Student: What is the target, and where is the site?

Tutor: It is a glycerophosphodiester phosphodiesterase from Pseudoglutamicibacter, possibly just one domain. The site comprises a strand, neighboring helices and their loops.

Student: Here is the target sequence: MPRIFAHRGSSGRYAENTRAAFMQAICDGADGLECDVRLTADGEVVVHHDEKLGRTSNGEGAVSDWSLAELRKLDFSSWKTSSWPAEYGGAGEQLLTLSELLEIAAAAGRPIELAVEVKHTPAHNPELDDAVVEILTTHPS

And the starting 78-residue minibinder: DREEAERRRERMRRRLAERGRLRRTRRGETVLETRDPDGDIWIAIDALEVYEDDDGDWRLRIPAKVFNRPEDLERRLR

Co-folded model of the target and the binder:
């Protein structure tokens, strides 16, 4: 059987790169999950494709200009759907950090492959790359 | 550009290797094993990939397999 990789989660059904999209992809039997990561203003690694907010949220400006706490107050779902199963978390839980996606993958009850696409920061600043290394080599419990 | 992405890959590979343990699979693949010292998460990181996206930009992708049981990781390594 060909391996099934869910690009930004079950993004045809739920908002891309959200908890609901990834949890649905796992429930659907995906072998792997593709995700995109970016750095917040306060150094957290969030799962988000675009450099700027807006297309997939009600926010504005660069993801890197917002703290994680501020980002969690935004709506990352309504551009795609107004509802999802309650077990996939509330509206404020849909934006994920990379650490949270690792926990979701670990809880799947089977091995899950993650394809982590590390989006650009300015070439002279490897801060995102270093943060991703930290997370993949040190997991919060 | 491609050469810059390759430099990012090499730097990231070195940084990962400093923090993990290199292992070989039964098929001869080299993977980097990392684990949560206090938890139930094990990660096997395969060779990092550089690719050109649909916009023509060169990107870096990390293939990471996530396990919550050590016996599942050991099956991959055998």

Tutor: The structures are modeled, so every effect on binding is a prediction. The binder's fourth strand pairs with target residues I112 to V118, while its first helix lies along D129 to T137. Each variant is compared with the parent sequence, the best so far.

Student: Take R to Q at position 15, I to V at 62, K to Y at 65 and N to R at 68. Binder R15 pairs with target D130, I62 touches V118 and L136, K65 meets E113, and N68 hydrogen-bonds to A106's backbone.

Tutor: That variant ranks far worse. The model cannot place it reliably, and no single mutation can be blamed.

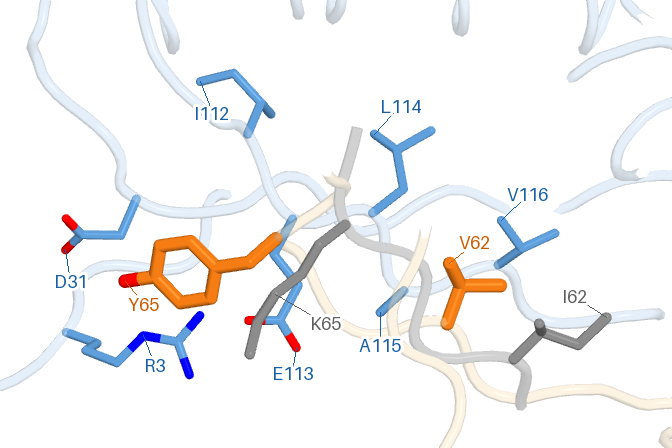
Positions 62 (I to V) and 65 (K to Y), overlaid on the parent pose near target I112 to V116, with old side chains gray, new ones orange and target residues blue. In every panel, a dashed line is a polar contact in that particular model; the discussion ignores those that don't recur across predictions.

Student: What about Y to L at position 51? The tyrosine hydrogen-bonds to target E117.

Tutor: The ranking is about the same, so the parent sequence stays. Leucine makes no lasting contact, suggesting that bond is dispensable.

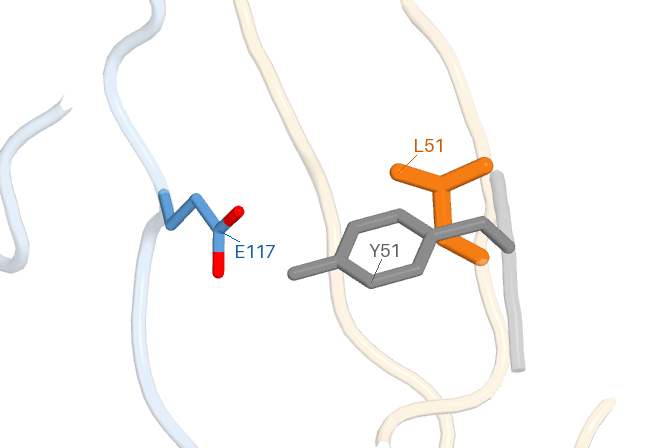
Y to L at position 51, with target E117.

Student: Suppose R goes to M at position 8, R to A at 35, I to A at 62 and K to I at 65. Binder R8 pairs with target D129, R35 grazes T137 and H139, and I62 and K65 lie along the target strand.

Tutor: The predicted loss is large, with no dependable placement. Removing a salt bridge and shrinking a hydrophobic side chain could both contribute.

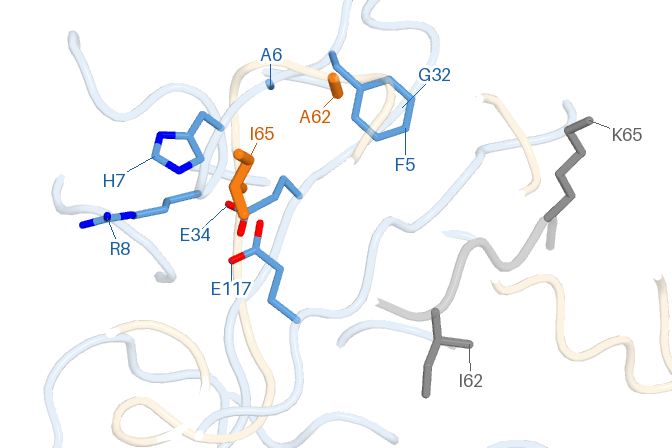
I to A at position 62 and K to I at 65, overlaid on the parent pose, with target F5 and E117.

Student: Consider T to E at position 34, I to L at 45, R to V at 61 and F to Y at 67. These touch target L136 and T137, L136, A115, and P111, respectively.

Tutor: It is far less likely to bind, by the model. Binder E34 hydrogen-bonds to target T138's backbone instead of L136's, and L45 loses L136, while V61 and Y67 keep their partners. Disturbance around L136 may be responsible.

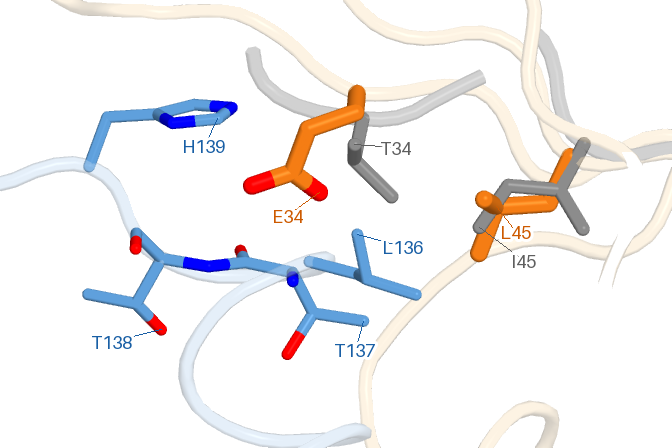
T to E at position 34 and I to L at 45, with target L136 to H139.

Student: And R to I at position 11, where the first helix forms a salt bridge with target D130?

Tutor: It ranks worse. Isoleucine holds no target contact, and new contacts elsewhere don't compensate. That acidic patch probably favors a long, positive side chain.

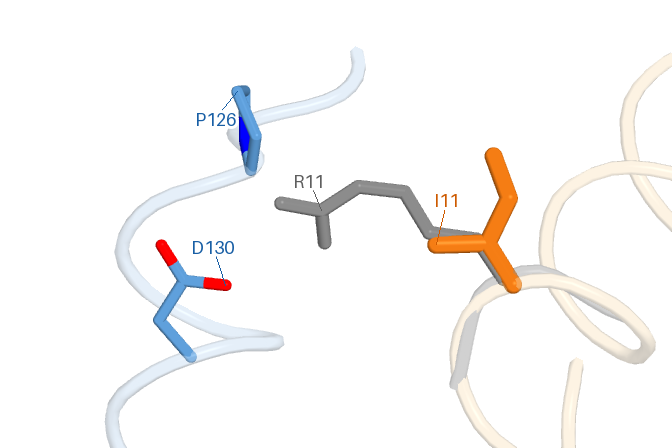
R to I at position 11, with target P126 and D130.

Student: How does N to F at position 68 fare? This loop asparagine hydrogen-bonds to target A106's backbone.

Tutor: Far worse in the ranking, with an uncertain pose. The loop may not tolerate a larger residue.

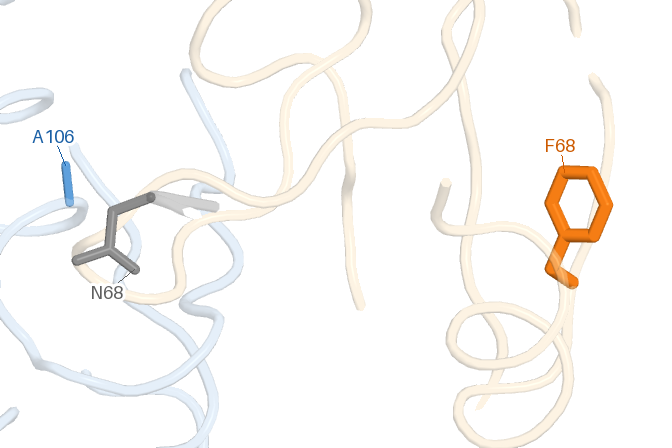
N to F at position 68, overlaid on the parent pose, with target A106.

Student: Try L to I at position 16, Y to F at 51, K to V at 65 and N to E at 68. They contact target V133, E117, E113 and A106, respectively.

Tutor: A large predicted loss follows, and the complex is not reliably modeled. Position 68 is a suspect, though its effect isn't isolated.

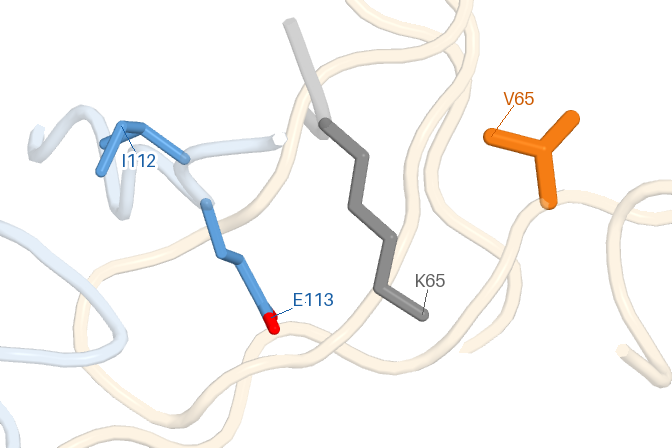
K to V at position 65, overlaid on the parent pose, with target I112 and E113.

Student: What of D to G at position 36, D to F at 46, A to P at 64 and K to P at 65? Binder D36 touches target H139, D46 sits near like-charged E113, A64 pairs backbones with L114, and K65 meets E113.

Tutor: The variant ranks far worse and has no trustworthy pose. Proline lacks a backbone NH, so these prolines plausibly disrupt strand pairing.

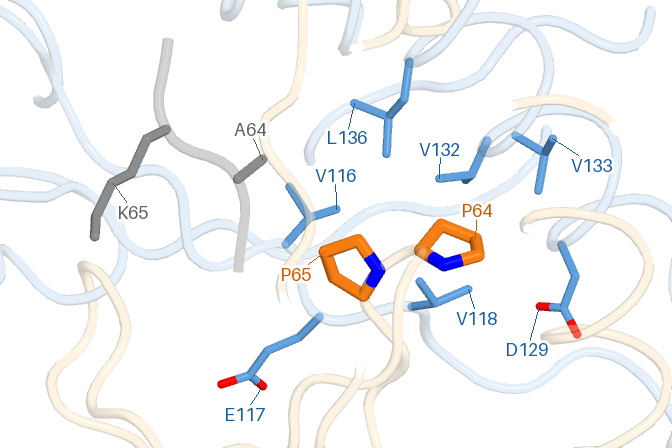
A to P at position 64 and K to P at 65, overlaid on the parent pose, with target V116 to V118.

Student: What happens with P to M at position 63? This fourth-strand proline only brushes target E113 and L114.

Tutor: It is more likely to bind, by the model, and becomes the parent sequence. Methionine rests against target F5 and A115, and binder R8 gains a hydrogen bond to K119's backbone. Added hydrophobic contact and a more regular strand may both help.

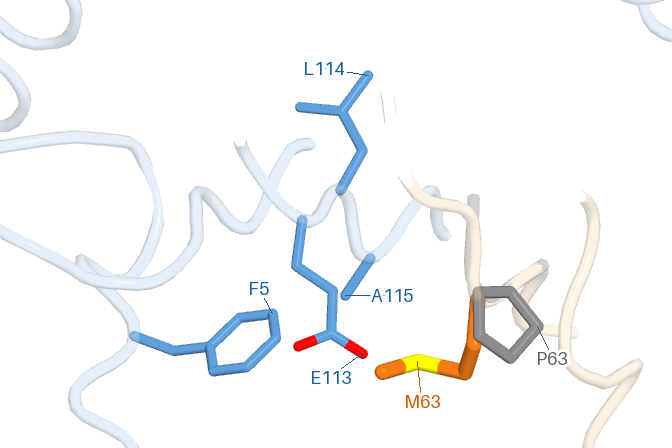
P to M at position 63, with target F5 and E113 to A115.

Student: Take A to D at position 5, I to F at 41, R to K at 59 and P to R at 70. Binder I41 touches target L102, E103, A106 and H139, R59 pairs with E117, and the others lack stable contacts.

Tutor: This is a predicted gain, and all four carry forward. Binder F41 covers target L102, A106 and H139, K59 keeps the salt bridge, D5 grazes H120, and R70 stays clear. The ring may suit that largely hydrophobic patch, but credit cannot be assigned. Binder N68 loses its hydrogen bond, so that bond seems inessential.

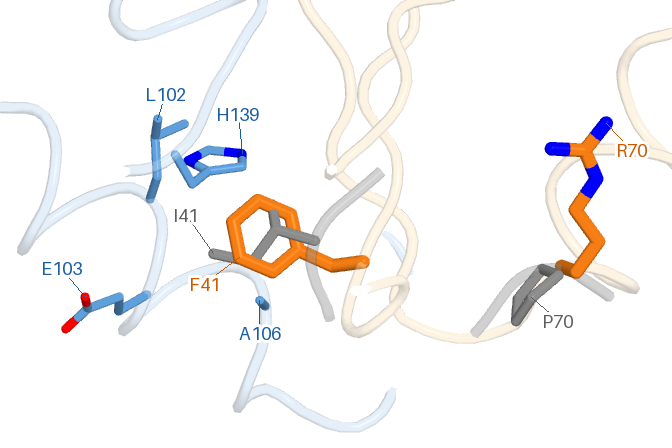
I to F at position 41 and P to R at 70, with target L102, E103, A106 and H139.

Student: How about K to Y at position 65 alone? The lysine now lies against target P111 and E113.

Tutor: It ranks worse, although tyrosine hydrogen-bonds to target R3 and E113. Losing the positive charge beside E113 may outweigh those bonds.

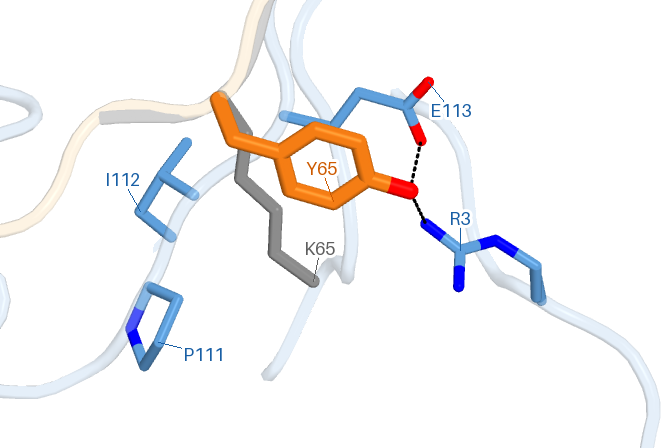
K to Y at position 65, with target R3, P111 and E113.

Student: And V to N at position 66? Valine nestles among target A105, A106 and L114, pairing backbones with I112.

Tutor: The model finds it far less likely to bind and cannot settle on a pose. A polar amide probably suits this hydrophobic pocket poorly.

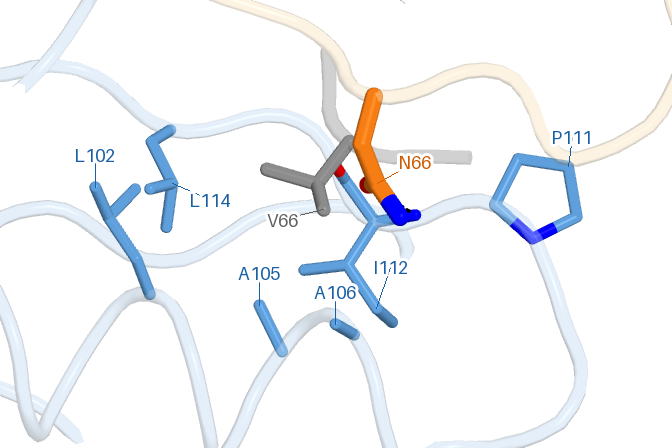
V to N at position 66, with target A105, A106, I112 and L114.

Student: Consider E to D at position 4, R to S at 11, R to V at 19 and D to M at 36. Binder E4 skims target H120, the arginines pair with D130 and E134, and D36 touches H139.

Tutor: The predicted loss is large. Binder V19 keeps target T137 and M36 keeps H139, but both salt bridges vanish. That likely matters, given the earlier result at position 11.

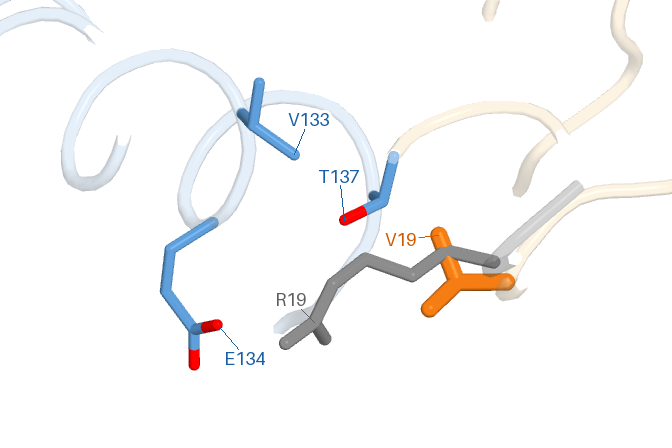
R to V at position 19, with target V133, E134 and T137.

Student: What about I to W at position 62? Isoleucine pairs backbones with target V116 and sits against V118 and L136.

Tutor: It ranks far worse, without a credible placement. Tryptophan may be too bulky for a space that seems to fit isoleucine closely.

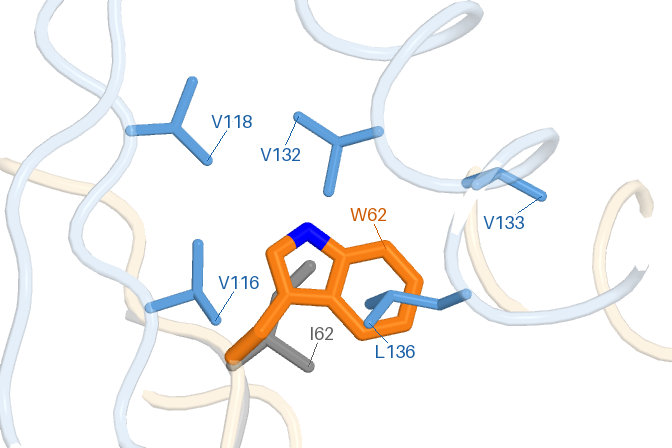
I to W at position 62, with target V116, V118 and L136.

Student: Suppose R becomes E at position 8. The arginine pairs with target D129 and hydrogen-bonds to H120 and the backbones of V118 and K119.

Tutor: That brings a large predicted loss. Glutamate contacts target H124 instead and sits near like-charged D129, while binder R11 loses its bridge to D130. Repulsion and lost hydrogen bonds probably unsettle the helix's grip.

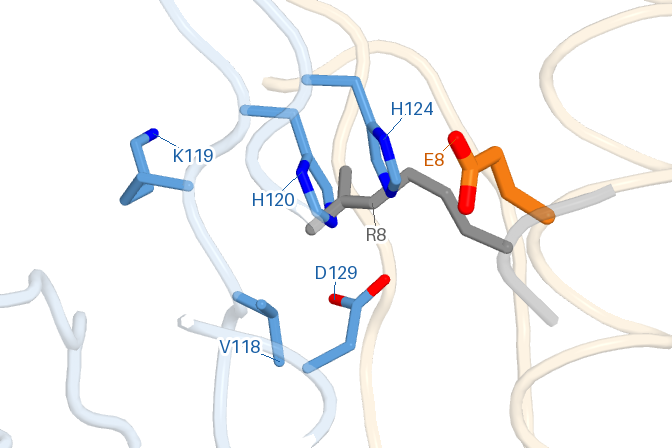
R to E at position 8, with target V118 to H120, H124 and D129.

Student: Try L to I at position 16, D to N at 36, V to D at 66 and F to Y at 67. They touch target V133, H139, the L114 pocket and P111, respectively.

Tutor: The ranking is far worse and the pose unreliable. Burying a charge at 66 is a plausible cause, consistent with asparagine there, though the others may contribute.

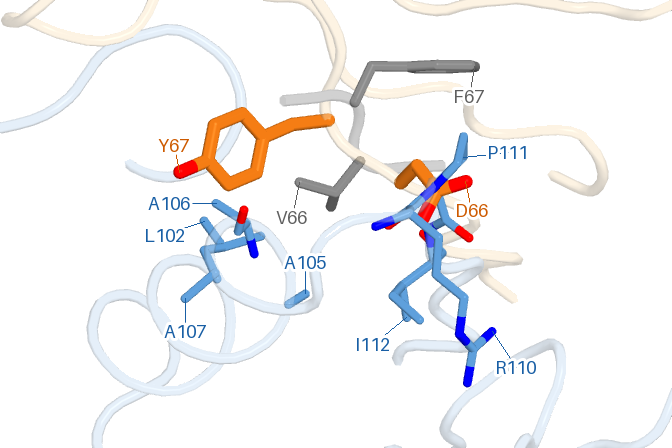
V to D at position 66 and F to Y at 67, overlaid on the parent pose, with target A105, A106 and P111.

Student: And K to R at position 65, beside target P111 and E113?

Tutor: There is essentially no predicted change, so lysine stays. Arginine forms a salt bridge with target E113 but approaches positive R3, effects that may cancel.

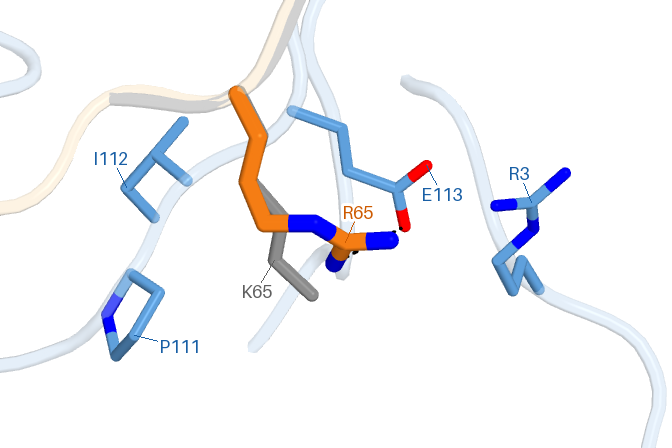
K to R at position 65, with target R3, P111 and E113.

Student: Which design is best overall?

Tutor: The one carrying D5, F41, K59, M63 and R70. It ranks far better than the start, with a confidently predicted interface: DREEDERRRERMRRRLAERGRLRRTRRGETVLETRDPDGDFWIAIDALEVYEDDDGDWKLRIMAKVFNRREDLERRLR

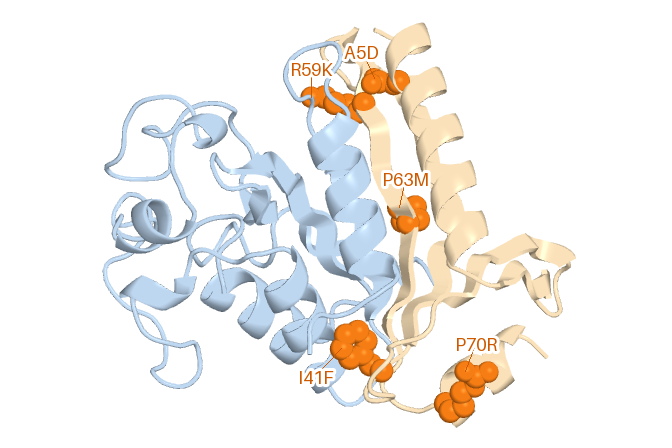
The final complex, with the target pale blue, the binder pale orange and mutated side chains as orange spheres.

Student: What does this target want from a binder?

Tutor: The predictions favor a regular strand paired with target I112 to V118. On the binder, they favor isoleucine at 62, methionine at 63 for target F5 and A115, valine at 66 for the hydrophobic pocket, and lysine or arginine at 65 beside E113.

They also favor helix arginines facing target D129, D130 and E134, most clearly at binder positions 8 and 11, and probably at 15 and 19. Phenylalanine at 41 has support only in combination, while 51 tolerates leucine. They disfavor proline in the pairing strand, bulky rings at 62 or 68, polar residues at 66 and negative charge at 8.